Client: The target is a DUF721 domain-containing protein from a Saprospiraceae bacterium: MRDHESKLKDLLKNFSEQGHLKGKLLNKRIEIIWKERYQSIAVYTTKVQFKDGQLAVWVSSAPLRYELNLKKVQIILQLNEALKENLIVRLDIR

The starting minibinder is: SDEELLKNPRLVHAVFLAQAADSPEEALRSMEEVYRLARQGVPGAERAYELALRHFERQGRRRELRRVEREGSRFPALRRALRRWRRRR

The two are predicted to dock like this:
């Protein structure tokens, strides 16, 4: 009885940790792809977050943020192509 | 150098536009700003040119790469970078 309940708790914890780790690995993968694809602006990119289809990118240059906002659709397509999956639905430039 | 490039947002923007282009025409048009700034002797233009060459190579855009190599050769400020690029093979 108690051994069954303990094993179930361990399984549920392991699943949760796998999902958390997978999310962190995906965030890092997307950050790497962003910086490799757009090398000229990599140093201006201060943070990259991905969750639930939304990619958020923090950029330390206001003129560059303006240019990025003009090209959101192109950037989403280019990043999804590099990922080989249509994971990114929205791009938010901060 | 990277430091010189980062001090010139016009160069950074021009290279970014070339990197984000979805057509050969847009990519080549974006390079015109790099050439103009190189002609003016703006520090960092050589590095901007190198980043663009690397981008076209990594993306397999051989026609753009060859065109940009040819066009850049017309600018003295870019010839040193072009020679370094060609030695890499």
């Amino acid at each position: 009885m108690r051994d069954h309940e303990s094993k179930l708790k361990d399984l549920l914890k392991n699943f949760s940790e796998q999902g958390h780790l997978k999310g962190k690995l995906l965030n890092k993968r997307i950050e790497i792809i962003w910086k490799e694809r757009y090398q000229s602006i990599a140093v201006y990119t201060t943070k990259v977050q991905f969750k639930d289809g939304q990619l958020a990118v923090w950029v330390s240059s206001a003129p560059l943020r303006y240019e990025l906002n003009l090209k959101k659709v192109q950037i989403i397509l280019q990043l999804n192509e590099a990922l080989k999956e249509n994971l990114i639905v929205r791009l938010d430039i901060r | 150098s990277d430091e010189e490039l980062l001090k010139n947002p016009r160069l950074v923007h021009a290279v970014f536009l070339a990197q984000a282009a979805d057509s050969p025409e847009e990519a080549l048009r974006s390079m015109e700003e790099v050439y103009r700034l190189a002609r003016q002797g703006v520090p960092g233009a050589e590095r901007a040119y190198e980043l663009a060459l690397r981008h076209f190579e990594r993306q397999g855009r051989r026609r753009e790469l060859r065109r940009v190599e040819r066009e850049g050769s017309r600018f003295p400020a870019l010839r040193r970078a072009l020679r370094r690029w060609r030695r890499r093979r």

Where do they meet?

Consultant: The binder's first helix lies across a mostly helical target surface, from R37, Y38 and S40 to L64, L68, K71 and Q78, with Y44 beside the binder's opening loop. All structures here are modeled, and every binding outcome is a prediction drawn from them. We compare each variant with the template, the best design so far.

Client: What does R61Y do to binding?

Consultant: It is predicted to impair binding severely. Binder loop residue R61 sits near the target's R37. Tyrosine would remove that clash of positive charges, yet no reliable complex emerges, and the contacts don't explain why.

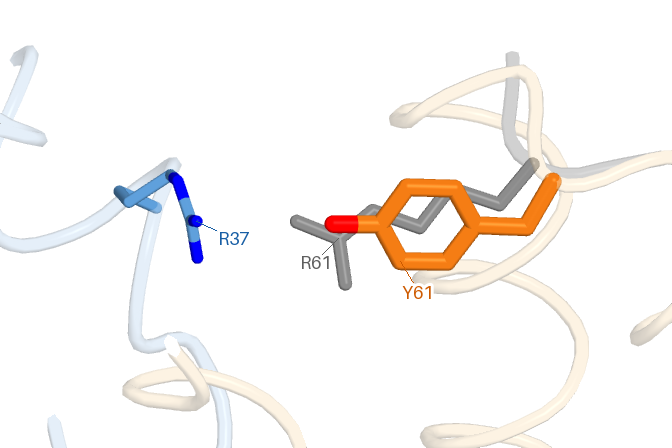
R61Y overlaid on the earlier pose near target R37, with the old side chain gray, the new one orange and target residues blue. Here and below, any dashes link polar atoms that lie close in one sampled model; the description keeps to bonds found in a majority of the models.

Client: Does H13I raise, lower or preserve binding?

Consultant: It raises predicted binding and becomes the template. In helix 1, histidine rests against target P63 and L64, whereas isoleucine meets P63 and E67. Binder F16 also gains E67, while L17 leaves target K71. A nonpolar side chain probably suits the proline ring and the hydrocarbon part of E67.

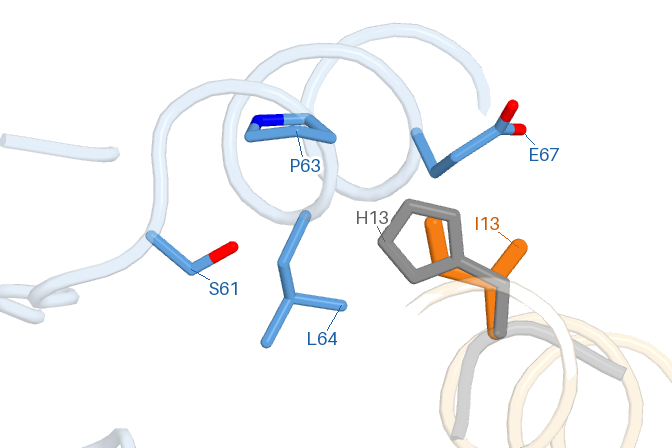
H13I with target P63, L64 and E67.

Client: Does A18L gain or lose affinity?

Consultant: It is predicted to lose a great deal, with no dependable pose. This helix 1 alanine has no lasting target contact, so leucine may be crowding the binder's own fold.

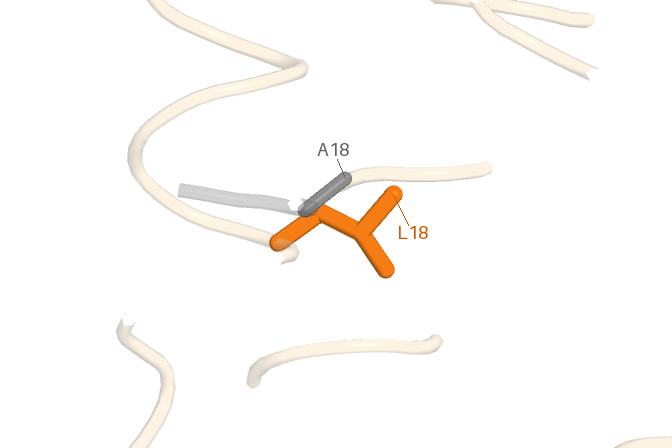
A18L, with no target residue close enough to show.

Client: What is the expected affinity change for H55Y?

Consultant: A large decrease. The helix 3 histidine only grazes target R37, and the tyrosine variant cannot be placed confidently. The larger ring may not fit, but so faint a contact explains little.

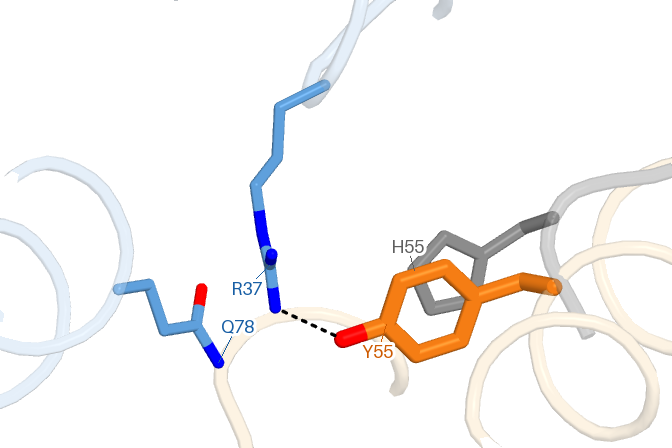
H55Y with target R37 and Q78.

Client: How does A21S+L51F affect binding?

Consultant: It impairs predicted binding. Loop residue 21 gives up its backbone hydrogen bond to target Q78, though binder D22 forms a bond there. In helix 3, residue 51 shifts from target S40 to Q39, and binder V12 and F16 lose backbone bonds to S40. That suggests a less secure seat for helix 1, but either mutation could be responsible.

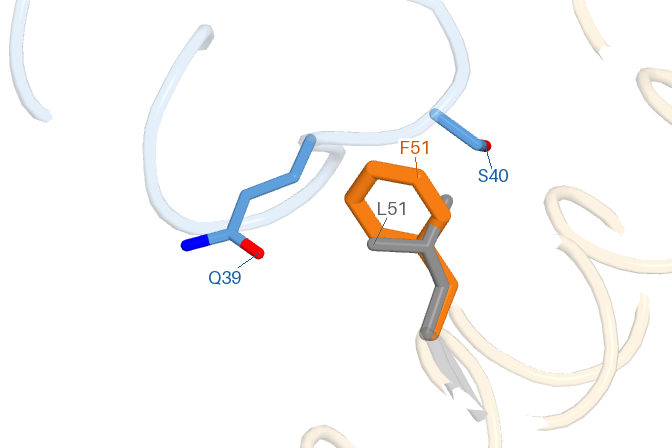
L51F with target Q39 and S40.

Client: Is binding higher, lower or unchanged with Q19I?

Consultant: Far lower, the prediction says, with no credible pose. Q19, in helix 1, lies against target Y38 and hydrogen-bonds to S40, with a backbone bond to R37. Isoleucine's side chain cannot hydrogen-bond, a likely handicap here.

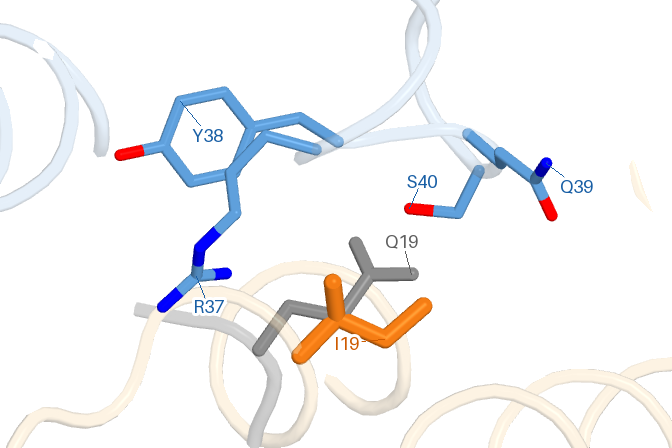
Q19I overlaid on the earlier pose, with target R37, Y38, Q39 and S40.

Client: Is Q19N a gain or a loss?

Consultant: A large predicted loss, again without a reliable pose. Asparagine keeps the amide but is one carbon shorter, so reaching target S40 may matter as much as being polar.

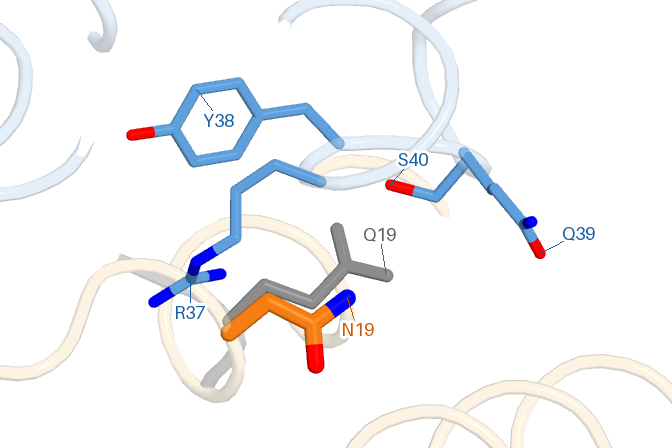
Q19N with target R37, Y38, Q39 and S40.

Client: What change should I expect from F16W?

Consultant: A steep drop in predicted affinity. F16, in helix 1, nestles among target Y38, I41, E67, L68, K71 and I75. Tryptophan yields no convincing complex, perhaps because its double ring overfills this largely hydrophobic pocket.

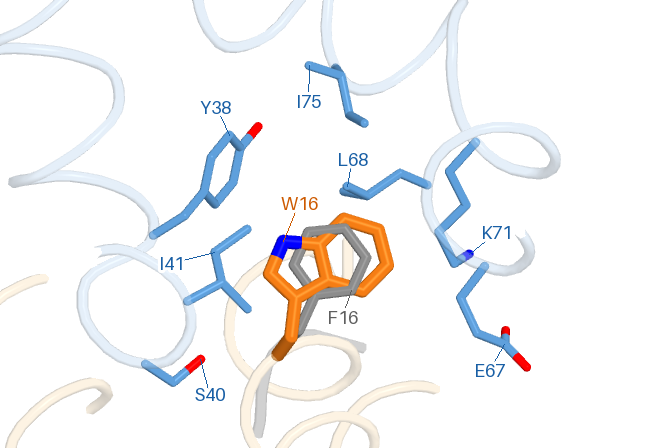
F16W among target Y38, I41, E67, L68, K71 and I75.

Client: Explain what A20L+L51E does.

Consultant: It weakens modeled binding. At the end of helix 1, leucine keeps alanine's backbone bond to target Q78 and adds packing against Y38, K71 and Q74. But E51 no longer touches target S40, and the backbone bonds from binder Q19 to target R37 and binder A21 to target Q78 disappear. Either the added bulk or the new charge could be the cost.

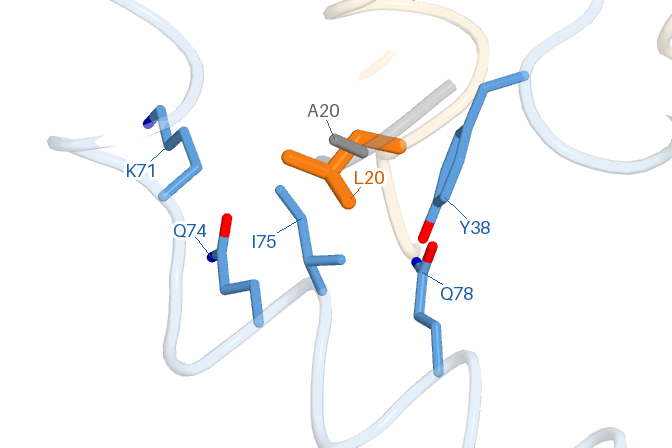
A20L with target Y38, K71, Q74, I75 and Q78.

Client: Does V15Y+A20V raise, lower or preserve binding?

Consultant: It lowers predicted binding sharply, leaving no trustworthy pose. Binder V15 sits against target S40, and A20 bonds to target Q78. Enlarging both may hold helix 1 off the surface, though their effects can't be separated.

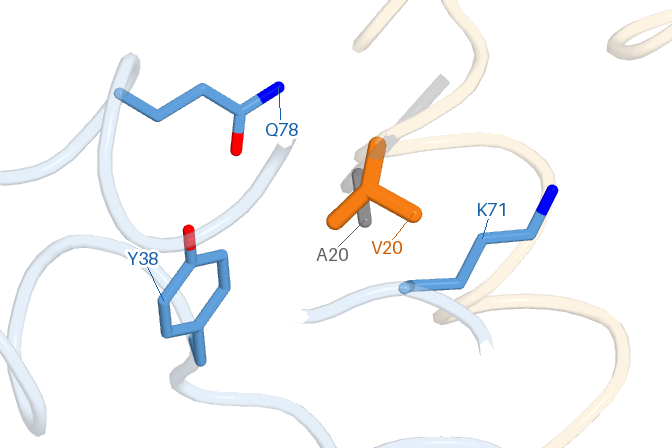
A20V with target Y38, K71 and Q78.

Client: Does Q19E lose or gain affinity?

Consultant: It gains a great deal of predicted affinity and becomes the template. Glutamate keeps glutamine's contacts with target R37, Y38 and S40 and adds hydrogen bonds to the backbone of Q39 and S40. With the same reach and a negative charge, it is probably a better acceptor for those backbone NH groups. The gain comes even though binder V12 and A21 lose backbone bonds to the target.

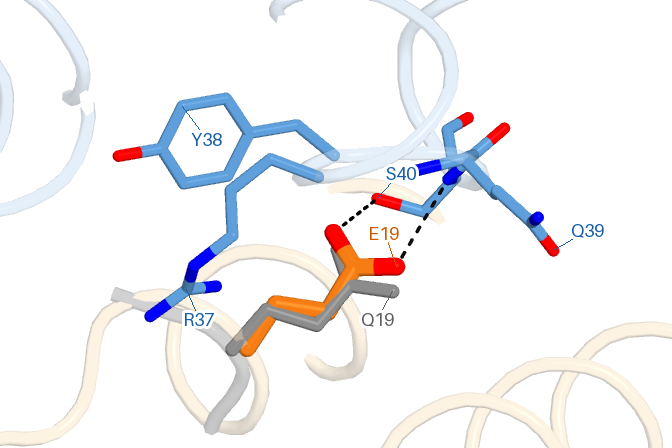
Q19E with target R37, Y38, Q39 and S40.

Client: What is the expected change for F16M?

Consultant: A large decrease, with no settled pose. Methionine is hydrophobic but flexible, and may fill the pocket between target Y38 and L68 poorly. Taken with tryptophan, this suggests the pocket selects for phenylalanine's size and shape.

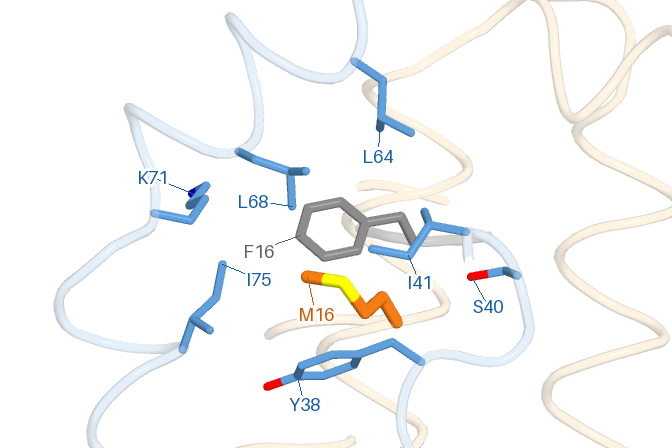
F16M among target Y38, I41, L64, L68, K71 and I75.

Client: What does E19K do to binding?

Consultant: It badly impairs predicted binding, and no reliable complex forms. Lysine cannot accept glutamate's hydrogen bonds from target Q39 and S40, and it would bring positive charge near R37.

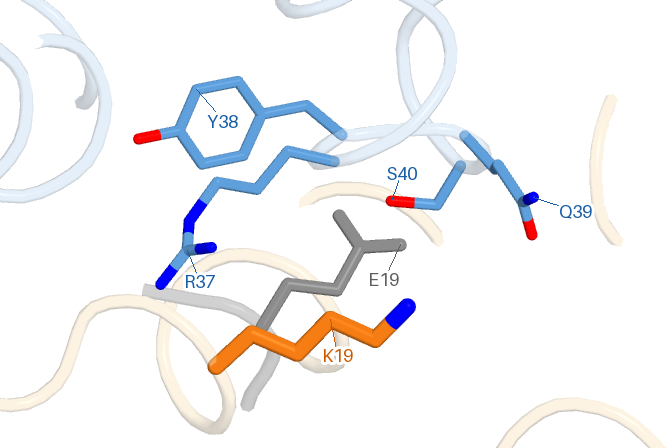
E19K with target R37, Y38, Q39 and S40.

Client: Which way does E19P move binding?

Consultant: Far down in the prediction, with the pose uncertain. Proline offers no side-chain hydrogen bonds to target Q39 or S40 and may also distort helix 1.

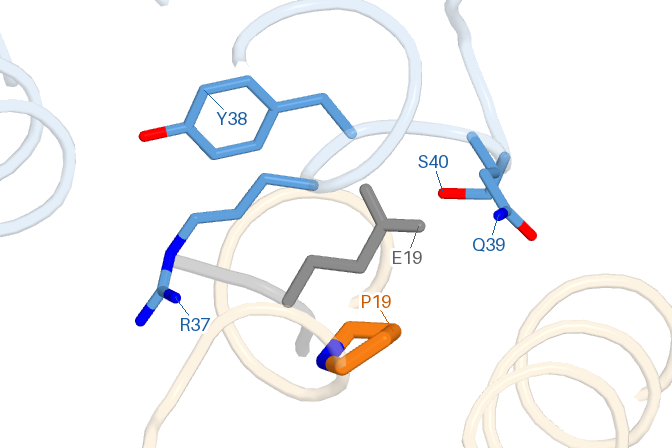
E19P with target R37, Y38, Q39 and S40.

Client: Does A21K gain or lose affinity?

Consultant: It loses predicted affinity. This loop alanine just brushes target Q78, and lysine just brushes Q74. Meanwhile, the salt bridge from binder E26, in helix 2, to target K71 disappears. The added positive charge may disturb that pairing.

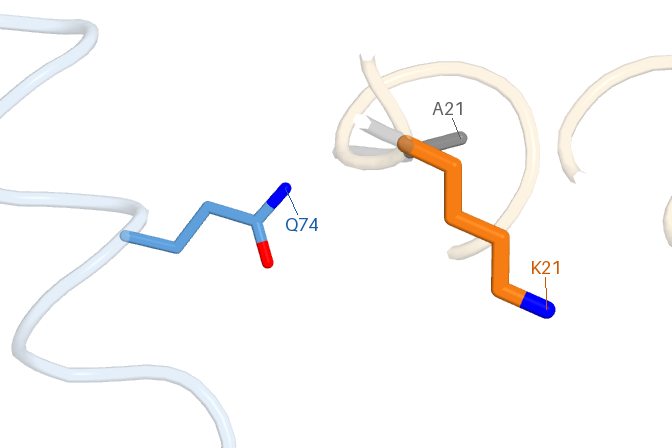
A21K with target Q74.

Client: What affinity change is expected for L51I?

Consultant: None to speak of, so the template keeps leucine. Isoleucine still rests on target S40 and also touches Q39. A similarly sized aliphatic side chain seems to serve equally well.

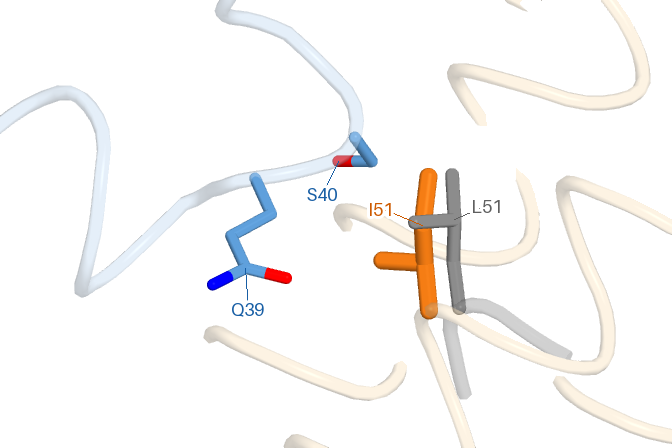
L51I with target Q39 and S40.

Client: And what does L5R+R61Y do?

Consultant: It enhances predicted binding and becomes the template. In the opening loop, L5 only skims target Y44, whereas arginine packs against V43 and Y44, taking over from binder L6. Its long side chain plausibly lies well along the aromatic ring. Binder V12 gains target L64, and A21 regains its bond to target Q78, while binder Q59 leaves target R37. Residue 61 has no steady contact before or after. R61Y alone fares badly on the starting design, but the background differs and L5R never appears alone, so neither mutation can take the credit.

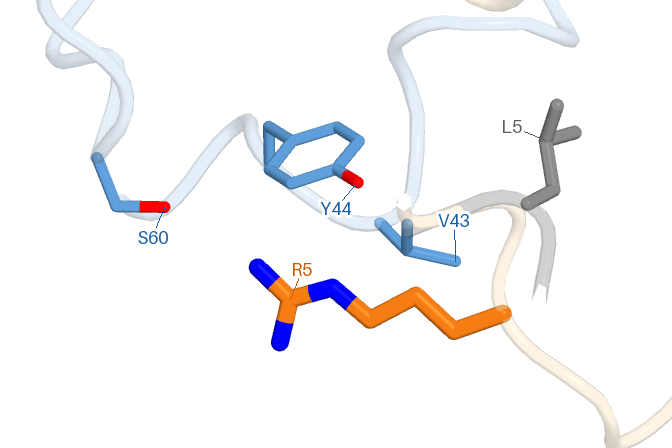
L5R with target V43, Y44 and S60, the old binder overlaid on the new pose.

Client: Which design is best overall?

Consultant: The one carrying L5R+H13I+Q19E+R61Y, which has a confidently modeled interface and is predicted to bind far better than the start: SDEERLKNPRLVIAVFLAEAADSPEEALRSMEEVYRLARQGVPGAERAYELALRHFERQGYRRELRRVEREGSRFPALRRALRRWRRRR

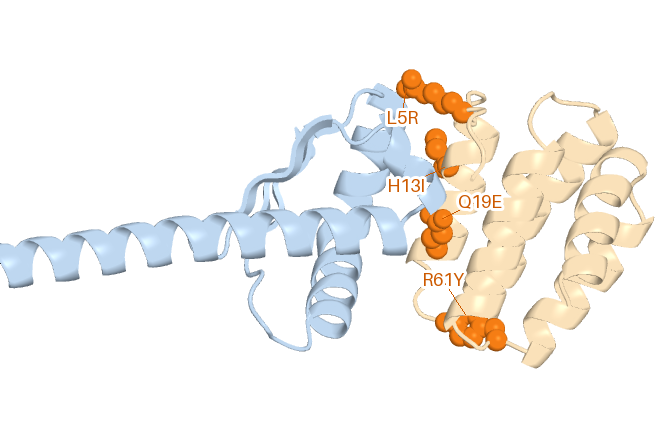
The final complex, with the target pale blue, the binder pale orange and the mutated side chains as orange spheres.

Client: So what does this target want from a binder?

Consultant: The predictions favor an interface built on helix 1. They want phenylalanine at binder position 16 in the pocket lined by target Y38, I41 and L68, glutamate at 19 bonding to target Q39 and S40, and nonpolar isoleucine at 13 against target P63 and E67. In support, leucine or isoleucine at 51 covers target S40, and binder E26 pairs with target K71. Arginine at 5 fits against target V43 and Y44, though the evidence comes only alongside R61Y.

They disfavor tryptophan or methionine at 16, a shorter, nonpolar or positive residue at 19, leucine at 18, lysine at 21 and tyrosine at 55. Keeping 15 and 20 small also looks safer, although that rests on paired mutations.